Side-chain replacements in a minibinder against antibiotic biosynthesis monooxygenase

Our target is antibiotic biosynthesis monooxygenase.

Here is its sequence: MEAIGLLVTLEARPGKEADAEAFLKSAQPLARNENGTLKWYAIKIGPGKFGIFDTFANEAGRNAHLTGEIAKTLGARANELFATPPQVEKVEILASTPSKN

And here is the starting minibinder: MALSKEEVLKDFSDVLKELEKEVKAGAKFDEIFDIIRKILNGIMNNPERYYPQKKEVYKFLKDLEKFLEKYKKRLGNMVSLKIFIEDLEEEAKK

Predicted complex (target, then binder):
């Protein structure tokens, strides 16, 4: 059951928009292999503005993600790719619908 | 098995000394991230070993926050670890 999540917003440095998008896409296999990460979305919000939304059943899953390889590589490349520090917010999932497939 | 107060204090002192040594030797984001995540995961995965000494755990977590703030200009913000530290602080208060 998806109970909690993280909402991340990212603003690419001018000229780094394509690199930021490529980085986010490259993280998909790492997210897929995180057993505690139930859903993971890399999103484009607008020109140079991106985000990540992901969900977990509990804090153990969220904490494993926060100490995982995506968090490490994002943090290590943040100064290169983003104009400001990544904004990370803990969220509670108030409502959702099941997948229709 | 629960760690004694002395064992917990030694573990935490050793980690804080290692962090200061590595930063002064020029360690980068990845290296500091690895050191910190190792002890945080050790606490999270072994609460029965650490949390009999929860006052000492809480103080250590506050010392880690001070370390991250002290070096944030050099290392950058370690946002994910700060969030994790805050979660463990709340557990240590219980």
């Amino acid at each position: 059951m998806e109970a909690i999540g993280l909402l991340v917003t990212l603003e690419a440095r001018p000229g780094k928009e394509a690199d930021a998008e490529a980085f986010l896409k490259s993280a998909q296999p790492l997210a897929r292999n995180e057993n505690g990460t139930l859903k993971w979305y890399a999103i484009k919000i607008g020109p140079g503005k991106f985000g990540i939304f992901d969900t977990f059943a509990n804090e153990a899953g969220r904490n494993a993600h926060l100490t995982g390889e995506i968090a490490k590589t994002l943090g290590a490349r943040a100064n290169e790719l983003f104009a400001t520090p990544p904004q990370v917010e803990k969220v509670e999932i108030l409502a959702s619908t099941p997948s229709k497939n | 098995m629960a760690l004694s107060k002395e064992e917990v204090l030694k573990d935490f002192s050793d980690v804080l000394k290692e962090l200061e040594k590595e930063v002064k030797a020029g360690a980068k984001f990845d290296e500091i991230f690895d050191i910190i995540r190792k002890i945080l995961n050790g606490i999270m995965n072994n609460p029965e070993r650490y949390y009999p000494q929860k006052k000492e755990v809480y103080k250590f977590l506050k010392d880690l926050e001070k370390f991250l703030e002290k070096y944030k200009k050099r290392l950058g913000n370690m946002v994910s670890l700060k969030i994790f530290i805050e979660d463990l602080e709340e557990e240590a208060k219980k």

Every structure and effect here comes from a computer prediction of the interface, and none has been checked by experiment.

We begin with two replacements in the binder's second helix, phenylalanine 29 to tryptophan and aspartate 30 to phenylalanine. Predicted affinity falls sharply. Originally, Phe29 lies against the target's Lys72, Gly75 and Ala76, and Asp30 also touches that lysine. The mutant cannot be placed reliably on the target, so crowding by two enlarged side chains is only a guess. The starting design remains the template, the best design so far, on which we build and against which we compare.

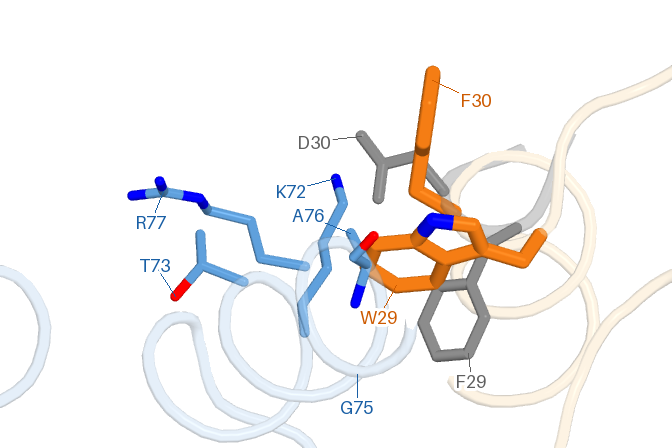
Phenylalanine 29 to tryptophan and aspartate 30 to phenylalanine are overlaid on the template's pose, with old side chains gray, new ones orange, and target residues, including Lys72, Gly75 and Ala76, blue. Dashes in these pictures mark polar contacts in a single prediction; the description keeps to bonds found in a majority of the models.

The next mutant changes asparagine 41 to threonine, serine 80 to asparagine and phenylalanine 84 to serine. Together they are predicted to diminish binding greatly. In the template's fifth helix, Ser80 hydrogen-bonds to the backbone of target Leu66, while Phe84 covers target Asn63 and Thr67. Binder Asn41 only grazes that threonine. No trustworthy complex emerges for the mutant, perhaps because a hydrogen bond and nonpolar packing are disturbed at once.

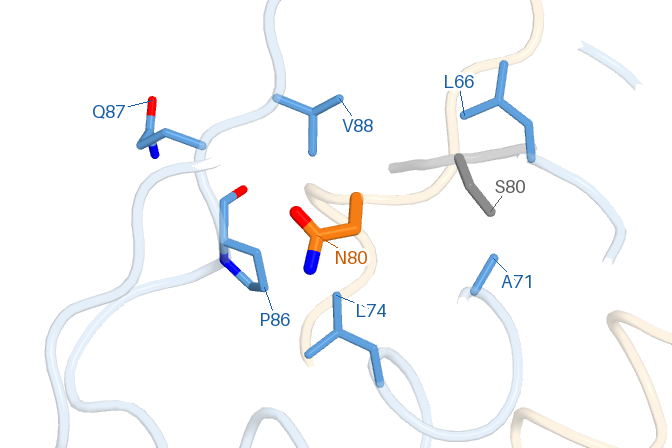
Serine 80 to asparagine is overlaid on the template's pose near target Leu66, Ala71 and Val88.

Now take phenylalanine 29 to tyrosine by itself. Predicted affinity is essentially unchanged. The ring still rests on target Gly75 and Ala76, though no longer on Lys72. This patch seems to accept an added hydroxyl without rewarding it, and the template keeps its phenylalanine.

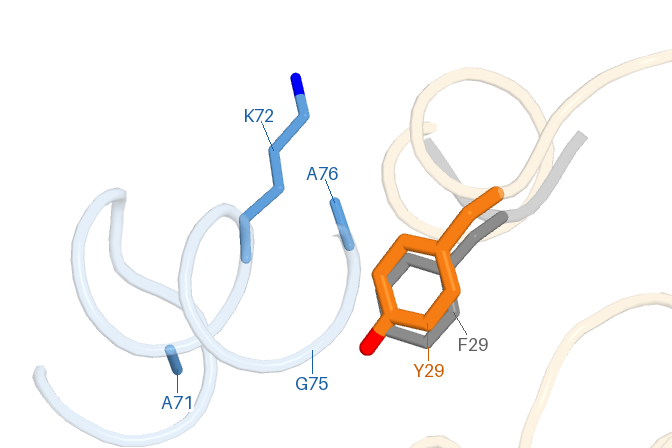
Phenylalanine 29 to tyrosine appears beside target Lys72, Gly75 and Ala76.

In a binder loop, we change asparagine 77 to aspartate. Predicted affinity rises, and Asp77 joins the template. The replacement adds a negative charge with little change in shape. Both side chains merely brush target Pro85, so the contacts do not explain the gain.

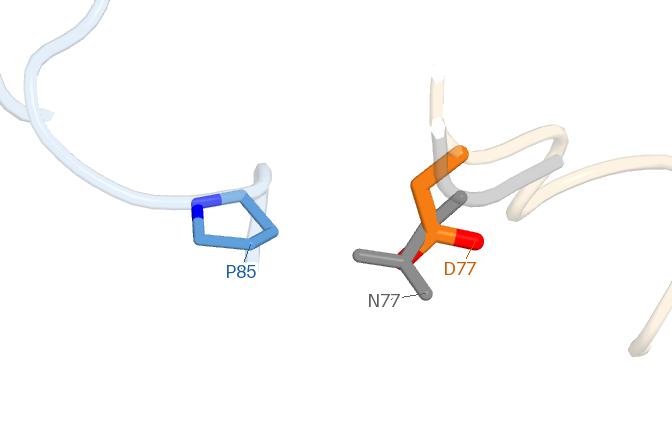
Asparagine 77 to aspartate is shown with target Pro85.

Back on the second helix, we pair aspartate 30 to tyrosine with phenylalanine 33 to methionine. There is a steep fall in predicted affinity. The template's Phe33 spans target Thr67, Ala71 and Lys72, with its Asp30 alongside the lysine. A flexible methionine may fill that space less well than a flat ring, but the mutant's placement is uncertain, and the tyrosine could also be responsible.

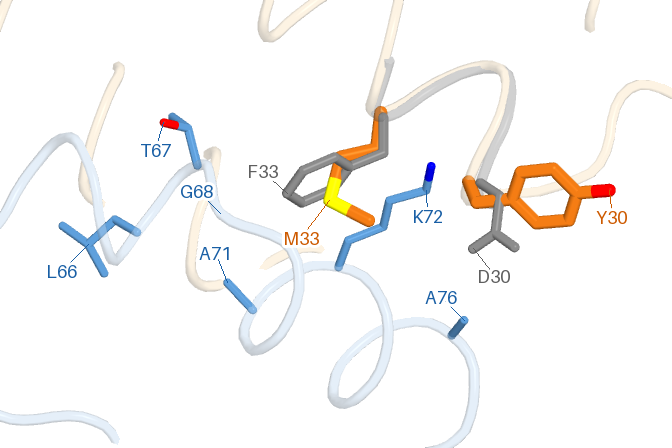
Phenylalanine 33 to methionine and aspartate 30 to tyrosine are overlaid on the template's pose near target Thr67, Ala71 and Lys72.

Consider phenylalanine 29 to methionine, isoleucine 83 to leucine and phenylalanine 84 to valine. This combination is predicted to boost binding, and all three enter the template. Met29 holds on to target Gly75 and Ala76 but leaves Lys72. Leu83, like the isoleucine, sits against target Leu66, Val88 and Lys90, and it adds a backbone hydrogen bond to that lysine. Val84 retains target Asn63 and Thr67 and also reaches Leu66. Nearby, binder Asp87 gains a hydrogen bond to target Asn63. The fifth helix may be settling more snugly, although we cannot credit any single replacement.

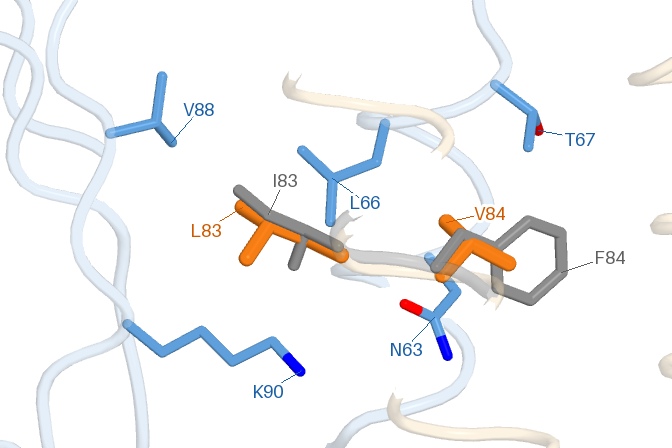
Isoleucine 83 to leucine and phenylalanine 84 to valine are drawn with target Asn63, Leu66, Thr67, Val88 and Lys90.

Next come methionine 29 to threonine and phenylalanine 33 to asparagine. Predicted affinity falls a long way. Thr29 makes no lasting contact, and Asn33 only skims target Lys72, where the ring also covered Thr67 and Ala71. Binder Ser80 loses its hydrogen bond too. A new salt bridge from binder Glu86 to target Lys90 apparently cannot make up for trading two hydrophobic side chains for small polar ones.

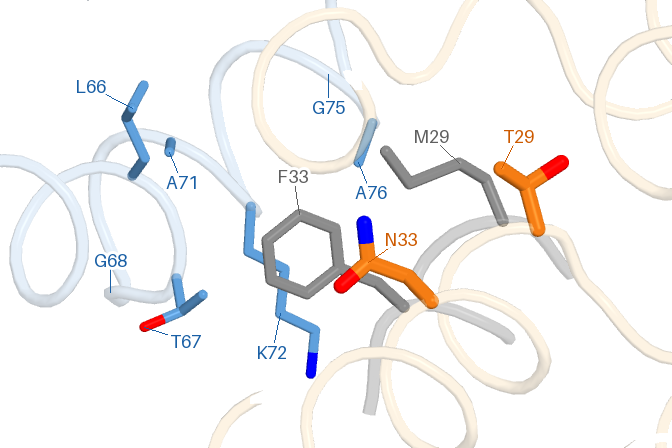
Phenylalanine 33 to asparagine and methionine 29 to threonine appear with target Thr67, Ala71, Lys72, Gly75 and Ala76.

Another mutant combines asparagine 41 to glycine with valine 84 to phenylalanine. It is predicted to diminish binding severely. In this template, Asn41 hydrogen-bonds to target Thr67, and Val84 nestles against target Asn63, Leu66 and Thr67. The mutant has no dependable bound arrangement. Glycine removes the bonding side chain and tends to loosen helices. Phenylalanine was accommodated at 84 earlier, so I would hesitate to blame its bulk alone.

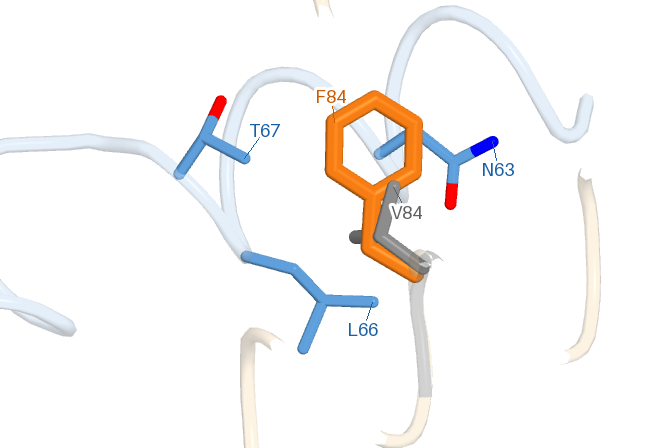
Valine 84 to phenylalanine is shown with target Asn63, Leu66 and Thr67.

We turn to aspartate 30 to threonine with leucine 81 to isoleucine. Predicted affinity rises, making this mutant the template. Thr30 touches target Lys72 as the aspartate did, while Ile81 has less contact with target Thr67 than the leucine had. Elsewhere, binder Glu86 forms a salt bridge with target Lys90. That pairing may contribute, since the contacts at the replaced positions offer no clear reason.

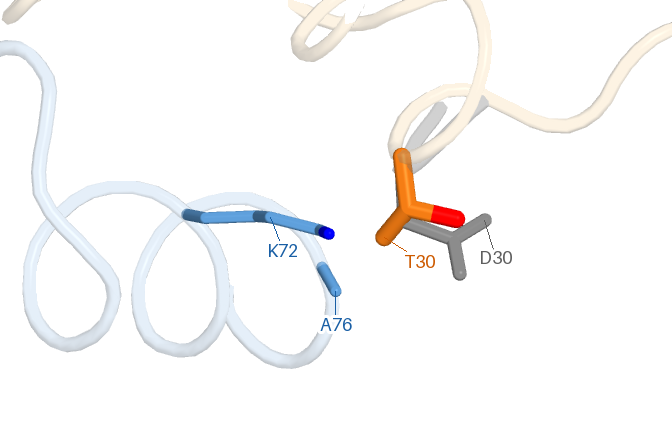
Aspartate 30 to threonine is drawn beside target Lys72 and Ala76.

Now we change methionine 29 to serine, arginine 37 to glutamine and methionine 44 to tyrosine. Here predicted affinity falls. The template's Arg37 forms a salt bridge with target Glu69 and a hydrogen bond to the backbone of target Thr67. Glutamine still touches that threonine but makes neither bond, and Ser29 scarcely reaches target Ala76. Tyr44 keeps the contact with target Asn63 and adds a hydrogen bond to the backbone of target Ala60, while binder Asn41 gains one to Asn63. Those gains seem outweighed, especially as binder Leu83 and Glu86 lose their bonds to target Lys90.

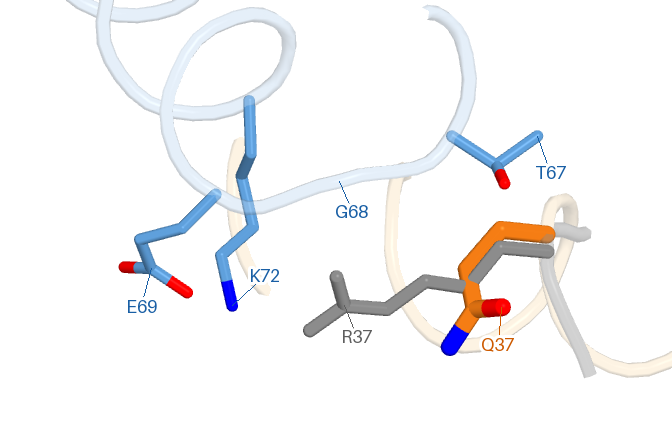
Arginine 37 to glutamine appears with target Thr67, Glu69 and Lys72.

On the fifth helix, we try leucine 83 to glycine and aspartate 87 to glutamate. The pair is predicted to diminish binding drastically. Gly83 preserves the backbone hydrogen bond to target Lys90 but has no side chain to cover Leu66 and Val88. Glu87 still pairs with that lysine, yet loses the aspartate's bonds to target Arg62 and Asn63 and presses against the like-charged Glu59. Binder Glu86 loses its salt bridge as well. Lost packing and charge repulsion are both plausible causes.

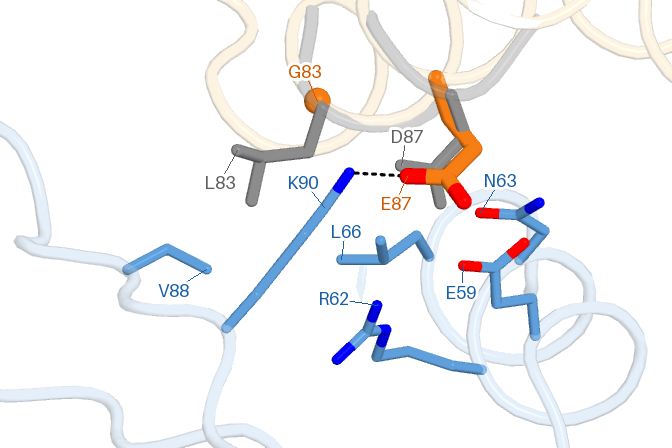
Aspartate 87 to glutamate and leucine 83 to glycine are shown with target Glu59, Arg62, Leu66, Val88 and Lys90.

What about aspartate 34 to tyrosine alone? Predicted affinity falls steeply. Binder Asp34 makes a salt bridge with target Lys72, whereas the tyrosine finds no stable partner. With only one replacement involved, we have good reason to infer that a negative charge facing this lysine matters.

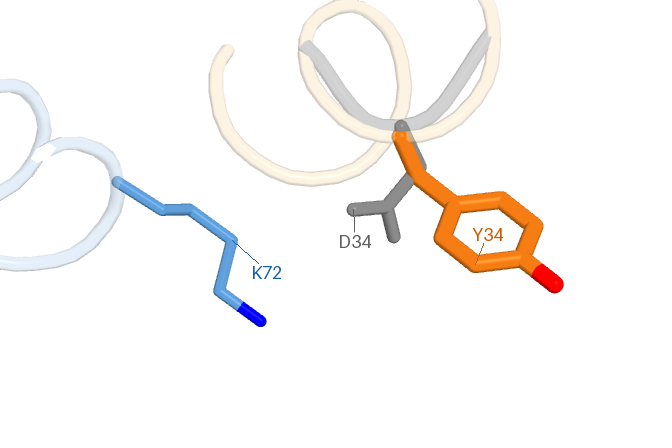
Aspartate 34 to tyrosine is drawn with target Lys72.

Our next mutant carries phenylalanine 33 to tyrosine, valine 79 to glutamate and serine 80 to asparagine. The result is a large fall in predicted affinity. Tyr33 gains a hydrogen bond to the backbone of target Leu66 but gives up target Ala71. Asn80 touches both of those residues, yet lacks the serine's bond to that backbone. Glu79 stays against target Val88, putting a charge on a nonpolar surface. Any of these could be costly.

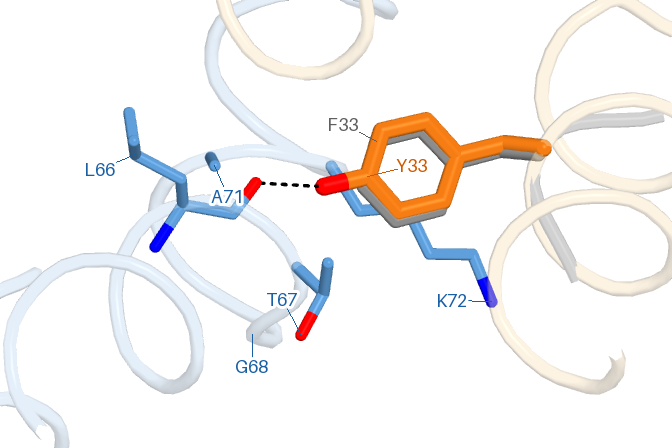
Phenylalanine 33 to tyrosine appears among target Leu66, Thr67, Ala71 and Lys72.

Then we have methionine 29 to phenylalanine and isoleucine 81 to leucine. These are predicted to boost binding, so the template takes back both starting residues. Phe29 covers target Gly75 and Ala76, as methionine did, and Leu81 restores fuller contact with target Thr67, although binder Asp77 slips away from target Pro85. A flat ring may suit the shallow surface of glycine and alanine, but the leucine could equally account for the gain.

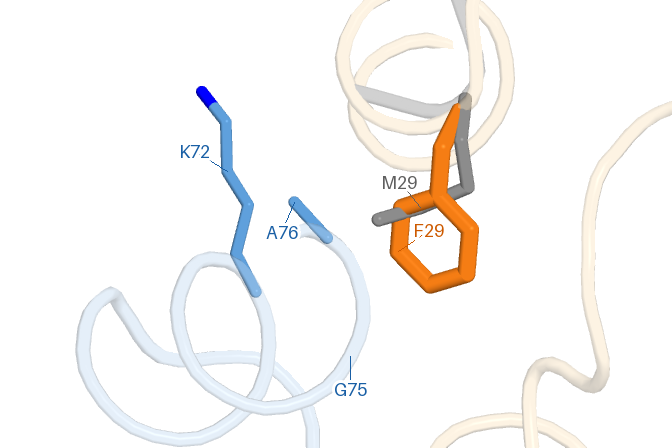
Methionine 29 to phenylalanine is shown beside target Lys72, Gly75 and Ala76.

Take isoleucine 35 to methionine, valine 79 to glutamine and leucine 83 to valine. Predicted affinity falls. Neither residue at binder position 35 engages the target. Gln79 only brushes target Pro86 and Val88, where valine sat firmly on the latter. Val83 keeps the leucine's packing partners but loses the backbone hydrogen bond to target Lys90, and binder Asp87 loses its bond to target Asn63. This suggests a less well seated fifth helix.

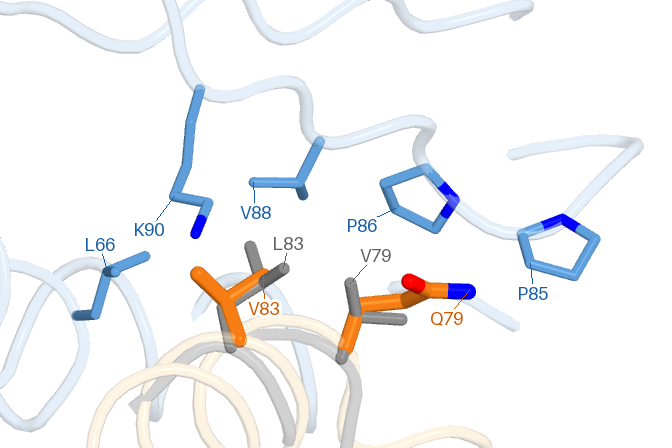
Leucine 83 to valine and valine 79 to glutamine are drawn with target Leu66, Pro86, Val88 and Lys90.

Now we look at phenylalanine 29 to aspartate on its own. It is predicted to diminish binding. The short, charged side chain hardly meets target Gly75 and Ala76, which the ring covered, and binder Leu81 comes away from target Thr67. Since tyrosine was tolerated here, the likely need is a broad nonpolar face.

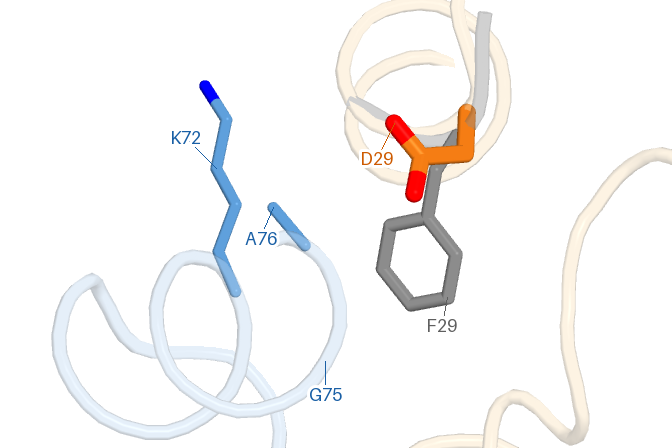
Phenylalanine 29 to aspartate appears with target Lys72, Gly75 and Ala76.

Another mutant brings together phenylalanine 29 to arginine, valine 84 to serine and aspartate 87 to lysine. Predicted affinity falls heavily. In the template, Phe29 and Val84 supply nonpolar packing, and Asp87 bonds to target Asn63 and Lys90. The mutant yields no credible complex, so we can only suspect that lost packing combines with repulsion between the new lysine and the target's.

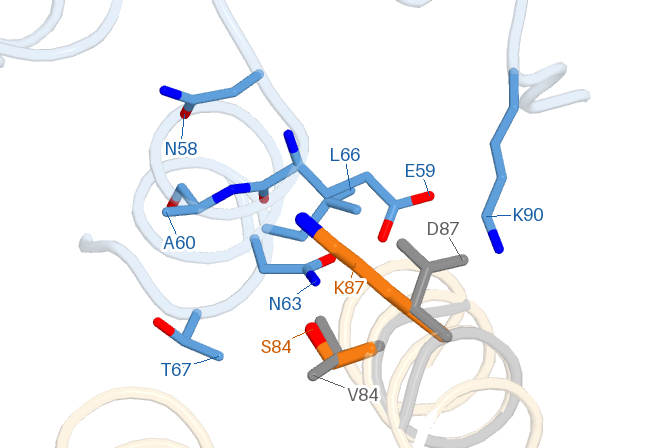
Aspartate 87 to lysine and valine 84 to serine are overlaid on the template's pose near target Glu59, Asn63, Leu66 and Lys90.

The best design overall is therefore the template that regained Phe29 and Leu81: MALSKEEVLKDFSDVLKELEKEVKAGAKFTEIFDIIRKILNGIMNNPERYYPQKKEVYKFLKDLEKFLEKYKKRLGDMVSLKLVIEDLEEEAKK

It differs from the start by aspartate 30 to threonine, asparagine 77 to aspartate, isoleucine 83 to leucine and phenylalanine 84 to valine. Its predicted affinity is far higher, and its interface is modelled with confidence.

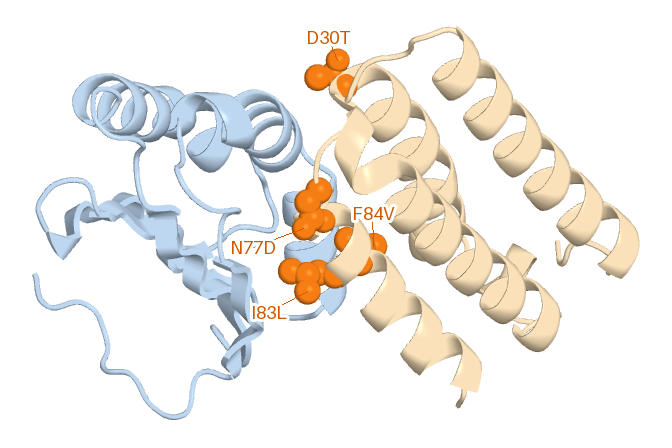
The whole final complex shows the target in pale blue and the binder in pale orange, with side chains that differ from the start as orange spheres.

So what does this target want? On the binder's second helix, the predictions favor an aromatic ring at 29 over target Gly75 and Ala76, and phenylalanine at 33 against target Thr67, Ala71 and Lys72. They also favor complementary polar partners, with Asp34 facing target Lys72, Arg37 facing target Glu69, and Asn41 bonding to target Thr67.

On the fifth helix, they favor the aliphatic set of Val79, Leu81, Leu83 and Val84 across target Leu66, Thr67 and Val88. A small Ser80 bonds to the target backbone, and the acidic Glu86 and Asp87 meet target Lys90. In the preceding binder loop, aspartate is preferred to asparagine at 77, for no evident structural reason.

The predictions argue against small polar residues at 29 and 33, glycine in the contacting helices, and giving up the charges that pair with the target's lysines. That advice is firmest at binder positions 29, 34 and 77, where replacements were made singly, and elsewhere it is inferred from combinations.